Minibinder design against large ribosomal subunit protein uL11

The starting design is a 72-residue, three-helix minibinder that lies against large ribosomal subunit protein uL11 mainly through its first and third helices. All structures and outcomes here are model predictions, plausible but untested by experiment.

Target sequence: MTSIVEALVPGGKANPGPPLGPALGPLGVNIKEVVEKINEKTRDYNGMQVPVKVIVDDKKNVEIEVGTPPTASLVMKELGIQKGSGNAGSEVVGNLTISQVAKVARMKKEDVLSYDLKAAMKEVMGSCVPMGVNVEGMKAKDCQKALDEGKFDDLLAGEAW

Starting design: SDAFEEILREFRFMARYLAPEDLPEFMRLVQRFKDAYAVVDENPEDAEAYRRLGRAFMRVFRYFWEKLAENQ

The two are predicted to dock like this:
């Protein structure tokens, strides 16, 4: 019999308290060791919610599957990277480059039938719309049109992504 | 929309990491974000509404980042 515990954890910062501890306790596993394994596998997602599956077989062997964070979380991560050494005022609107949008789209590749990078990128830009986040200095919706018009085709054709 | 609800779920997840004394202001900023979104939803061609939405979003995000850094 295999037991599966699904949880959203802070990447790299899961802890043995709720919700993991109470969910894992009945399975008779070493909760601390499971949390350490989760944190090792999720450290690249530090600071964002990460879906994980903890798979426990009847011999108490534990396997961890790490899912891809929601698109909104990946966009927030990219925006956080841009804060750099410059002091932006509280009135700054978020902005992503087309390369950052492509990066997020590729991170979501397993969640879509993604032989069409432009379609995946438009989905990422669609998530930027309710955030009021710009792409390439324009409204995300306007950048979707620019992408469809081929404005970024040379950049997208360069490296295989 | 689905993307808007995803953002709200992310903000609720982020709230779990704030000190209790910081939570009321965070939730006020989230409410301002929700109010700004409603204006854009009703006025999709309004460029100023879009800019206000973007500022409201970034205020939630920056408040969180500032308080997280103070607690580290």
């Amino acid at each position: 019999m295999t037991s599966i515990v699904e949880a959203l954890v802070p990447g790299g910062k899961a802890n043995p308290g709720p919700p993991l501890g109470p969910a894992l306790g009945p399975l008779g596993v070493n909760i601390k060791e499971v949390v350490e394994k989760i944190n090792e596998k999720t450290r690249d997602y530090n600071g964002m919610q990460v879906p994980v599956k903890v798979i426990v077989d009847d011999k108490k062997n534990v396997e961890i599957e790490v899912g891809t964070p929601p698109t909104a979380s990946l966009v927030m991560k990219e925006l956080g990277i841009q804060k750099g050494s410059g002091n932006a005022g509280s009135e700054v609107v978020g902005n992503l480059t087309i390369s950052q949008v492509a990066k997020v789209a590729r991170m979501k590749k397993e969640d879509v039938l993604s032989y069409d990078l432009k379609a995946a990128m438009k989905e990422v830009m669609g998530s930027c719309v309710p955030m009021g986040v710009n792409v390439e200095g324009m409204k995300a919706k306007d950048c979707q049109k620019a992408l469809d018009e081929g404005k970024f085709d040379d950049l997208l054709a360069g490296e295989a992504w | 929309s689905d993307a808007f609800e995803e953002i709200l779920r992310e903000f609720r997840f982020m709230a779990r990491y704030l000190a209790p004394e910081d939570l009321p202001e965070f939730m006020r900023l989230v409410q301002r974000f929700k109010d700004a979104y409603a204006v854009v939803d009703e006025n999709p061609e309004d460029a100023e509404a879009y800019r206000r939405l973007g500022r409201a979003f970034m205020r939630v995000f920056r408040y969180f980042w500032e308080k997280l850094a103070e607690n580290q």

Target residues are marked as such throughout, and all others belong to the binder. Ile7, Leu53 and Phe57 cover a nonpolar patch at target Pro130 and Met131, while Phe57 and Phe61 rest on target Met76. Glu10 hydrogen-bonds to target Gln49 and Ser73. Each candidate is made from the best design so far, called the parent.

Candidate 1. Against the parent, p.Tyr37Leu + p.Gly54Trp + p.Phe57Val + p.Arg62Tyr is predicted to give a far poorer binder. The model cannot place it reliably, so its contacts are unknown. In the parent, Tyr37 lies on target Pro130, Phe57 on target Met76 and Met131, and Arg62 on target Val92, while Gly54 grazes target Met131. Shrinking the aromatics may leave hollows, and tryptophan may not fit where glycine sits, but neither effect is isolated.

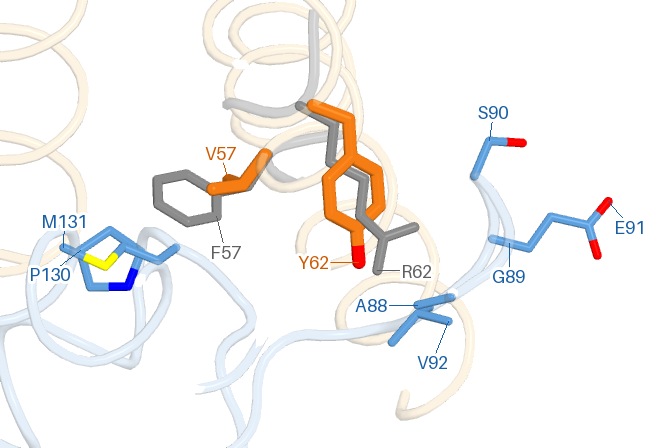
Mutations p.Arg62Tyr and p.Phe57Val, laid onto the parent's pose near target Glu91, Val92, Pro130 and Met131, with old side chains gray, new ones orange and target residues blue. Here and below, any dashes link polar atoms that lie close in one sampled model; only those that persist from model to model count as bonds in the text.

Candidate 2. The p.Tyr17Thr + p.Tyr50Arg + p.Met58Leu + p.Arg62Asn variant is expected to bind about as well as the parent, which stays. The pose shifts, and position 17 moves from target Pro10 to Pro19. Arg50 keeps target Lys139 but loses the tyrosine's backbone hydrogen bonds, and Asn62 leaves target Val92. Leu58 spreads over target Ile81 and Glu91 to Val93, and salt bridges form elsewhere, so gains and losses may cancel.

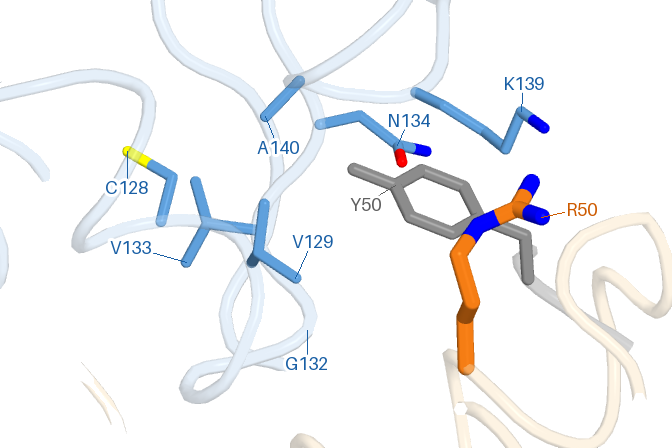
Mutation p.Tyr50Arg beside target Val129, Gly132, Val133 and Lys139.

Candidate 3. Grafting p.Phe33Trp onto the parent improves its predicted grip, and this becomes the new parent. Phe33, on the second helix, only brushes target Pro130 and Met131, whereas Trp33 hydrogen-bonds to the backbone of target Pro130. The indole NH supplies a donor that phenylalanine lacks while keeping a ring beside the nonpolar patch, which likely explains the gain.

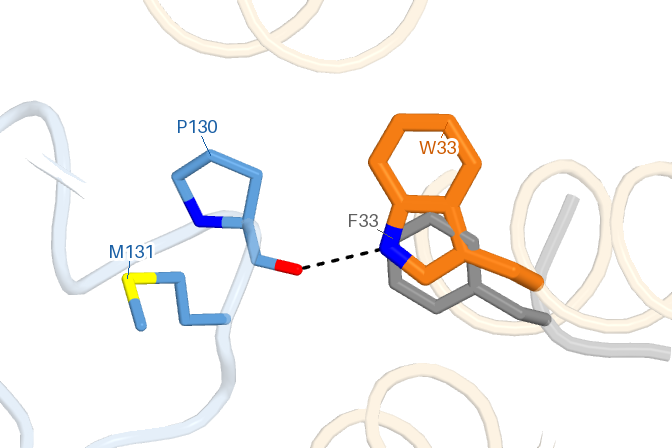
Mutation p.Phe33Trp beside target Pro130 and Met131.

Candidate 4. Mutation p.Leu68Phe is predicted to leave affinity about level, and is not kept. Near the end of the third helix, the ring retains leucine's contact with target Lys13 and adds target Gly47. Met58 and Trp65 meanwhile come off target Ile81, perhaps offsetting the added surface.

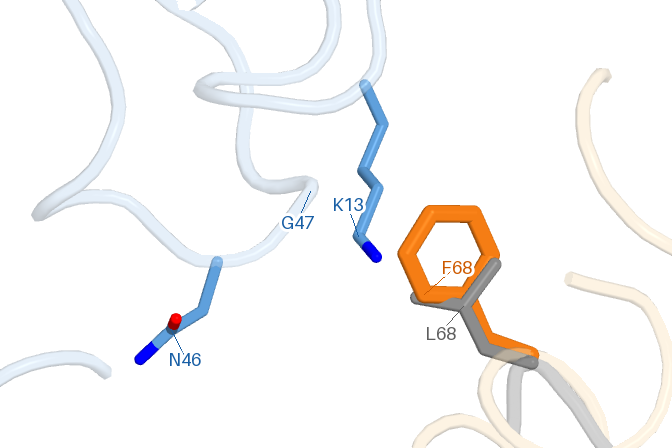
Mutation p.Leu68Phe near target Lys13, Asn46 and Gly47, with the old binder laid onto the new pose.

Candidate 5. Against the parent, p.Ala3Gly + p.Trp65Glu is predicted to make a better binder, and both mutations carry forward. Ala3 rests on target Pro130, whereas Gly3 forms a backbone-to-backbone hydrogen bond with target Gly126. Trp65 covers target Met76 and the Ile81 to Lys83 loop, but Glu65 just skims target Gln49. The pose shifts, and Glu6 gains hydrogen bonds to target Thr71 and Ser127. Losing the methyl may let the first helix sit closer, or losing the indole may free the binder to settle.

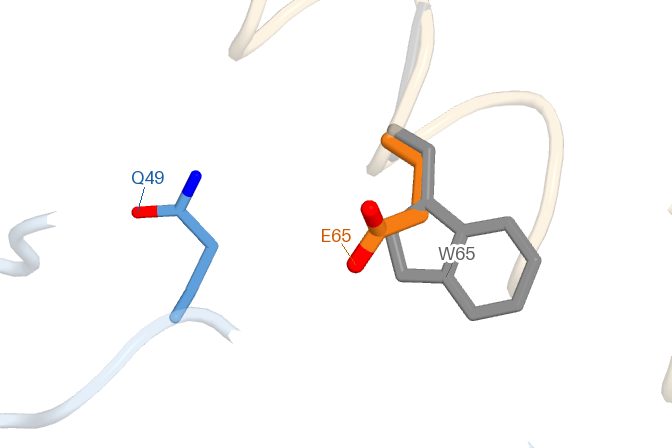
Mutation p.Trp65Glu near target Gln49, with the old binder laid onto the new pose.

Candidate 6. The p.Phe4Val + p.Glu10Asp + p.Arg16Gly + p.Phe57Trp variant is modelled as a much weaker binder than the parent. Val4 scarcely reaches target Pro130, where the ring had rested. The shorter Asp10 keeps glutamate's hydrogen bond to the target Ala72 backbone but loses those to target Thr71. Gly16 gives up a salt bridge with target Glu6, and Trp57 touches the same residues as Phe57. Lost reach along the first helix is a plausible cause.

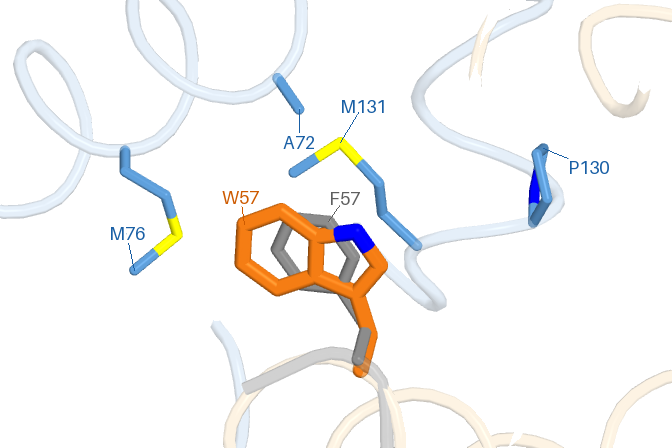
Mutation p.Phe57Trp among target Ala72, Met76, Pro130 and Met131.

Candidate 7. Grafting p.Glu6Lys + p.Glu10Val onto the parent greatly loosens its modelled grip. The binder's Glu6 hydrogen-bonds to target Thr71 and Ser127 and pairs with target Lys108, whereas Lys6 finds no lasting partner. Val10 still touches target Pro70, but its side chain cannot hydrogen-bond to target Thr71 or Ala72. Neighbouring contacts also go, suggesting that the first helix loses its polar anchoring.

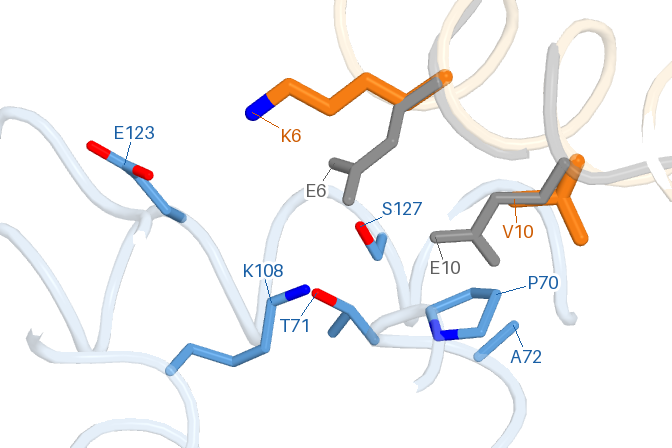
Mutations p.Glu10Val and p.Glu6Lys near target Pro70, Thr71, Ala72, Lys108 and Ser127.

Candidate 8. The pair p.Ala15Gly + p.Arg52Glu is predicted to roughly preserve affinity, and the parent stands. Neither helical position engages the target consistently before or after, which probably explains why even a charge reversal matters so little.

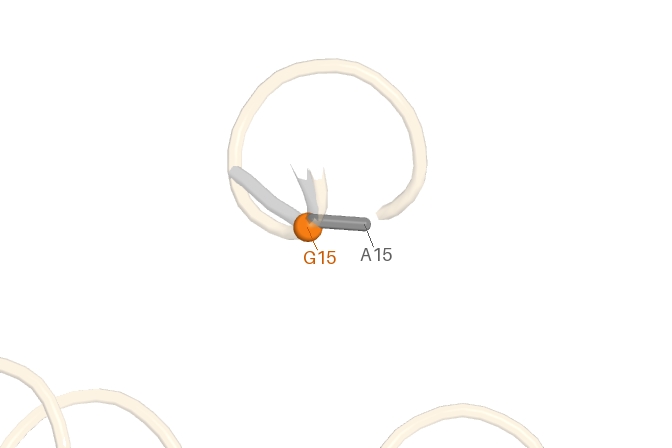
Mutation p.Ala15Gly, with no target residue close enough to draw.

Candidate 9. Against the parent, p.Met58Trp is predicted to leave a poorer binder. Trp58 keeps methionine's contact with target Met76 and adds target Leu79 and Ala88. The contacts do not explain the decline, though a bulky, rigid ring may fit this spot awkwardly.

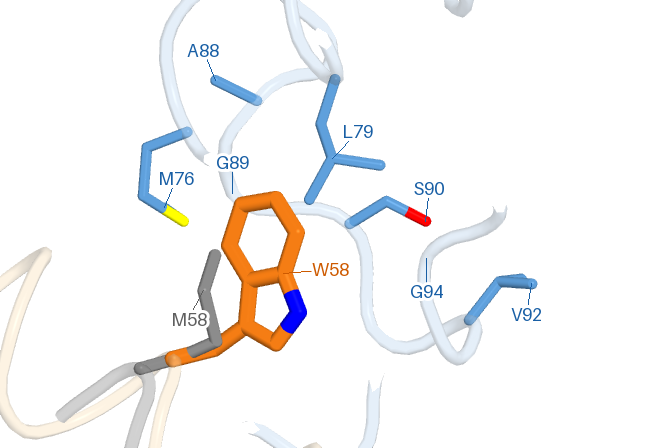
Mutation p.Met58Trp near target Met76, Leu79, Ala88 and Val92.

Candidate 10. The p.Tyr17Glu + p.Leu53Val variant is predicted to be a weaker binder than the parent. Tyr17 covers target Ala7 and Leu8, a nonpolar stretch of strand ill suited to a carboxylate, and Glu17 lies against target Pro19 instead. Val53 stays on target Pro130. The pose shifts, costing the hydrogen bonds from Gly3 to target Gly126 and from Glu10 to target Thr71, which may account for the drop.

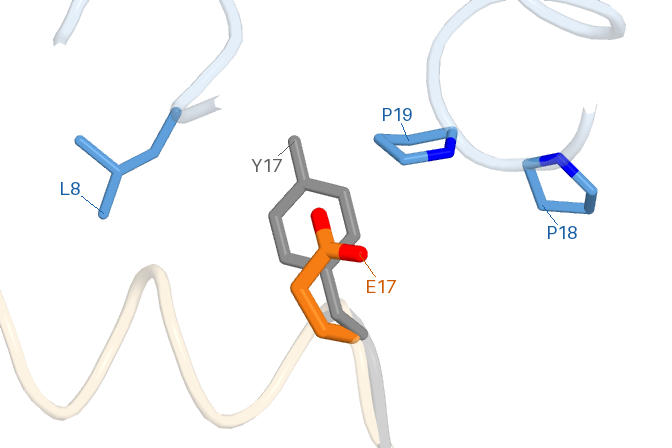
Mutation p.Tyr17Glu near target Leu8, Pro18 and Pro19, with the old binder laid onto the new pose.

Candidate 11. Grafting p.Ile7Ser onto the parent sharply weakens its predicted hold. Ile7 nestles against target Ser127, Pro130 and Met131, while the small, polar serine hardly reaches target Pro130. Phe4, Glu6 and Glu10 lose interactions too, so isoleucine appears both to cover the patch and to seat the helix.

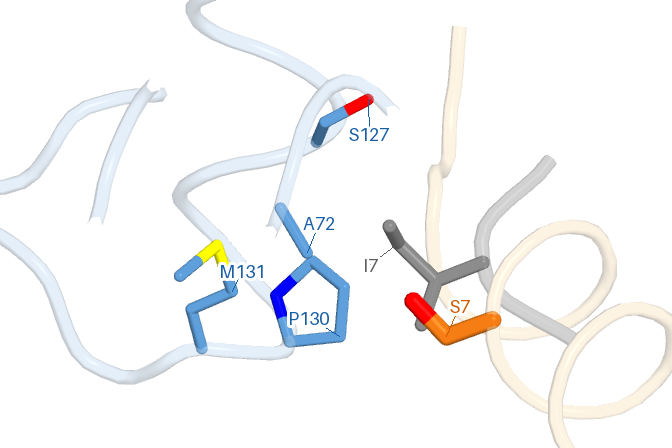
Mutation p.Ile7Ser near target Ala72, Ser127, Pro130 and Met131.

Candidate 12. The set p.Glu6Arg + p.Tyr50Arg + p.Met58Leu + p.Leu68Phe is predicted to enhance affinity, and becomes the parent. Arg6 trades glutamate's bonds for a salt bridge with target Glu123, despite the like charge of target Lys108 nearby. Arg50 gives up tyrosine's hydrogen bonds and lies against target Lys139, which now pairs with Glu45. Leu58 extends from target Met76 to Glu91, Val92 and Val93, and Phe68 adds target Val9 and Pro10 to leucine's contacts with target Leu8 and Gln49. Broader packing may outweigh the repulsions, but no mutation can be singled out. All except p.Glu6Arg appeared in neutral candidates on earlier parents, so context may matter.

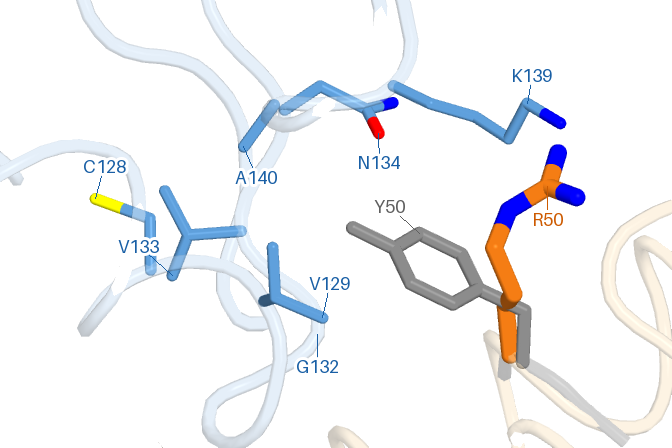
Mutation p.Tyr50Arg near target Gly132, Val133, Asn134 and Lys139.

Candidate 13. Against the parent, p.Phe4Leu + p.Arg6Gln + p.Met14Tyr + p.Arg16His is expected to give a poorer binder. Leu4 largely withdraws from target Pro130, and Gln6 and His16 lose the salt bridges to target Glu123 and Glu6, respectively. Tyr14 stays on target Pro70 and adds a hydrogen bond to target Ser73, apparently too little to compensate.

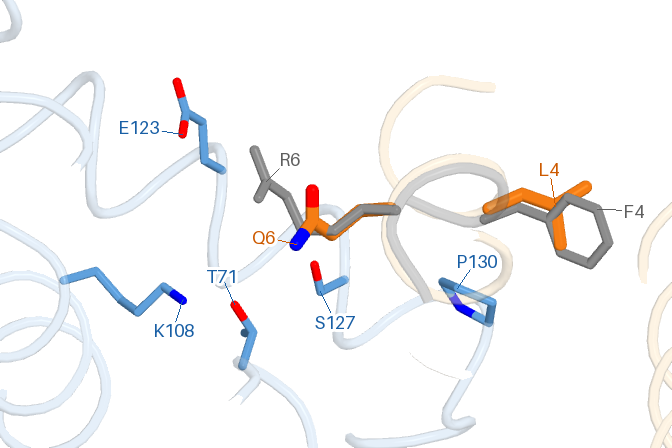
Mutations p.Arg6Gln and p.Phe4Leu near target Thr71, Lys108, Glu123, Ser127 and Pro130.

Candidate 14. The p.Phe57Tyr variant is expected to be a far weaker binder than the parent. Either ring contacts target Ala72, Met76 and Met131, so the local contacts do not explain the loss. The hydroxyl may be crowded or buried without a partner in this nonpolar site. Further away, Gly3 and Arg6 lose their bonds to target Gly126 and Glu123.

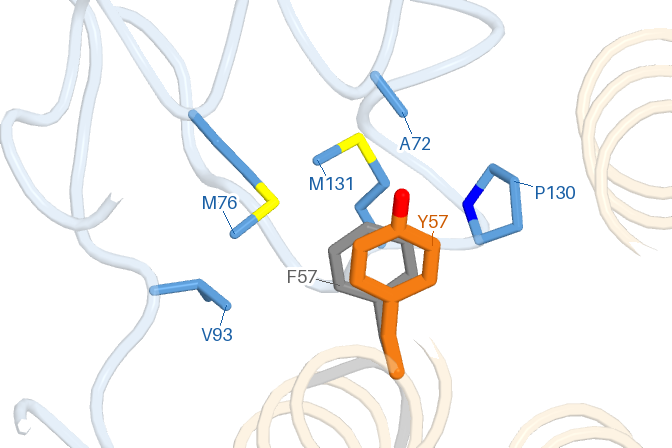
Mutation p.Phe57Tyr among target Ala72, Met76, Val93 and Met131.

Candidate 15. Grafting p.Asn71Gln onto the parent leaves its predicted grip essentially unchanged, and the mutation is not adopted. Asn71 grazes target Pro18 and Pro19, and Gln71 only the former. Swapping one amide for another at this fringe presumably changes little.

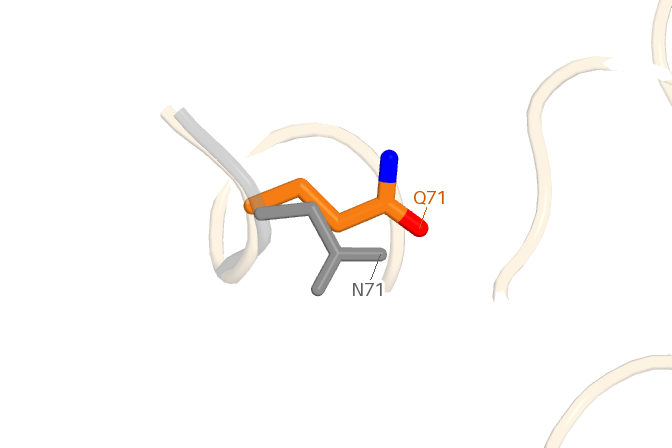
Mutation p.Asn71Gln, with no target residue near enough to show.

Candidate 16. The set p.Tyr17Arg + p.Leu58Pro + p.Phe61Leu + p.Arg62Leu is predicted to reduce affinity. Arg17 keeps target Leu8 but loses target Ala7, and Leu61 retains the ring's partners, target Ala72, Ser73 and Met76. Pro58 loses target Glu91 to Val93 and may distort the third helix. Leu62 rests on target Gln82 and Ala88 but cannot replace arginine's hydrogen bonds to the backbone of target Ile81, Ala88 and Ser90. Any of these could contribute.

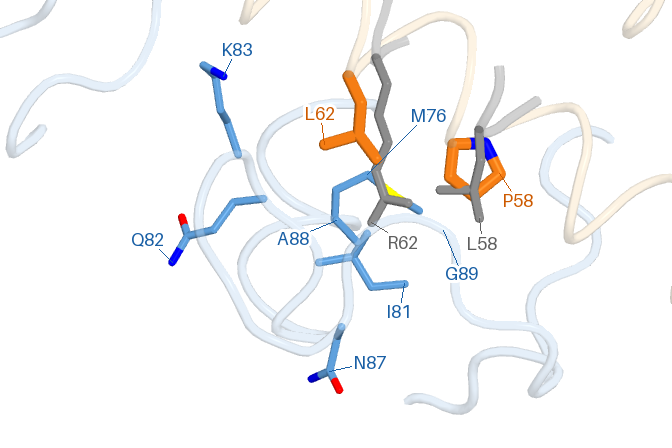
Mutations p.Arg62Leu and p.Leu58Pro near target Met76, Ile81, Gln82 and Ala88.

The best design is candidate 12, predicted to bind far better than the start, with a confidently modelled interface. It carries p.Ala3Gly + p.Glu6Arg + p.Phe33Trp + p.Tyr50Arg + p.Met58Leu + p.Trp65Glu + p.Leu68Phe.

Final design: SDGFERILREFRFMARYLAPEDLPEFMRLVQRWKDAYAVVDENPEDAEARRRLGRAFLRVFRYFEEKFAENQ

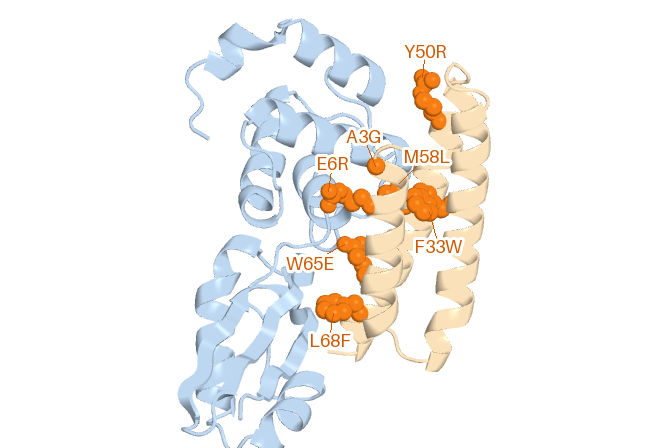
The whole final complex, with the target pale blue, the binder pale orange and side chains that differ from the start as orange spheres.

The predictions favor close nonpolar packing over target Ala72, Met76, Pro130 and Met131, with isoleucine at binder position 7 and phenylalanine at 57. They also favor tryptophan at 33, donating a hydrogen bond to the target Pro130 backbone. These preferences each rest on a single mutation.

Combined mutations suggest, less firmly, glycine at 3 against target Gly126, glutamate at 10 to reach target Thr71 and Ala72, and glutamate rather than tryptophan at 65. They also point to aromatics at 4, 17 and 68, leucine at 58, and arginines at 6, 16 and 62 that reach acidic side chains or loop backbone on the target. Positions 15, 52 and 71 tolerate the changes tried. The predictions argue against a small polar residue at 7, a hydroxyl on the ring at 57, tryptophan at 58, and probably a shorter side chain at 10.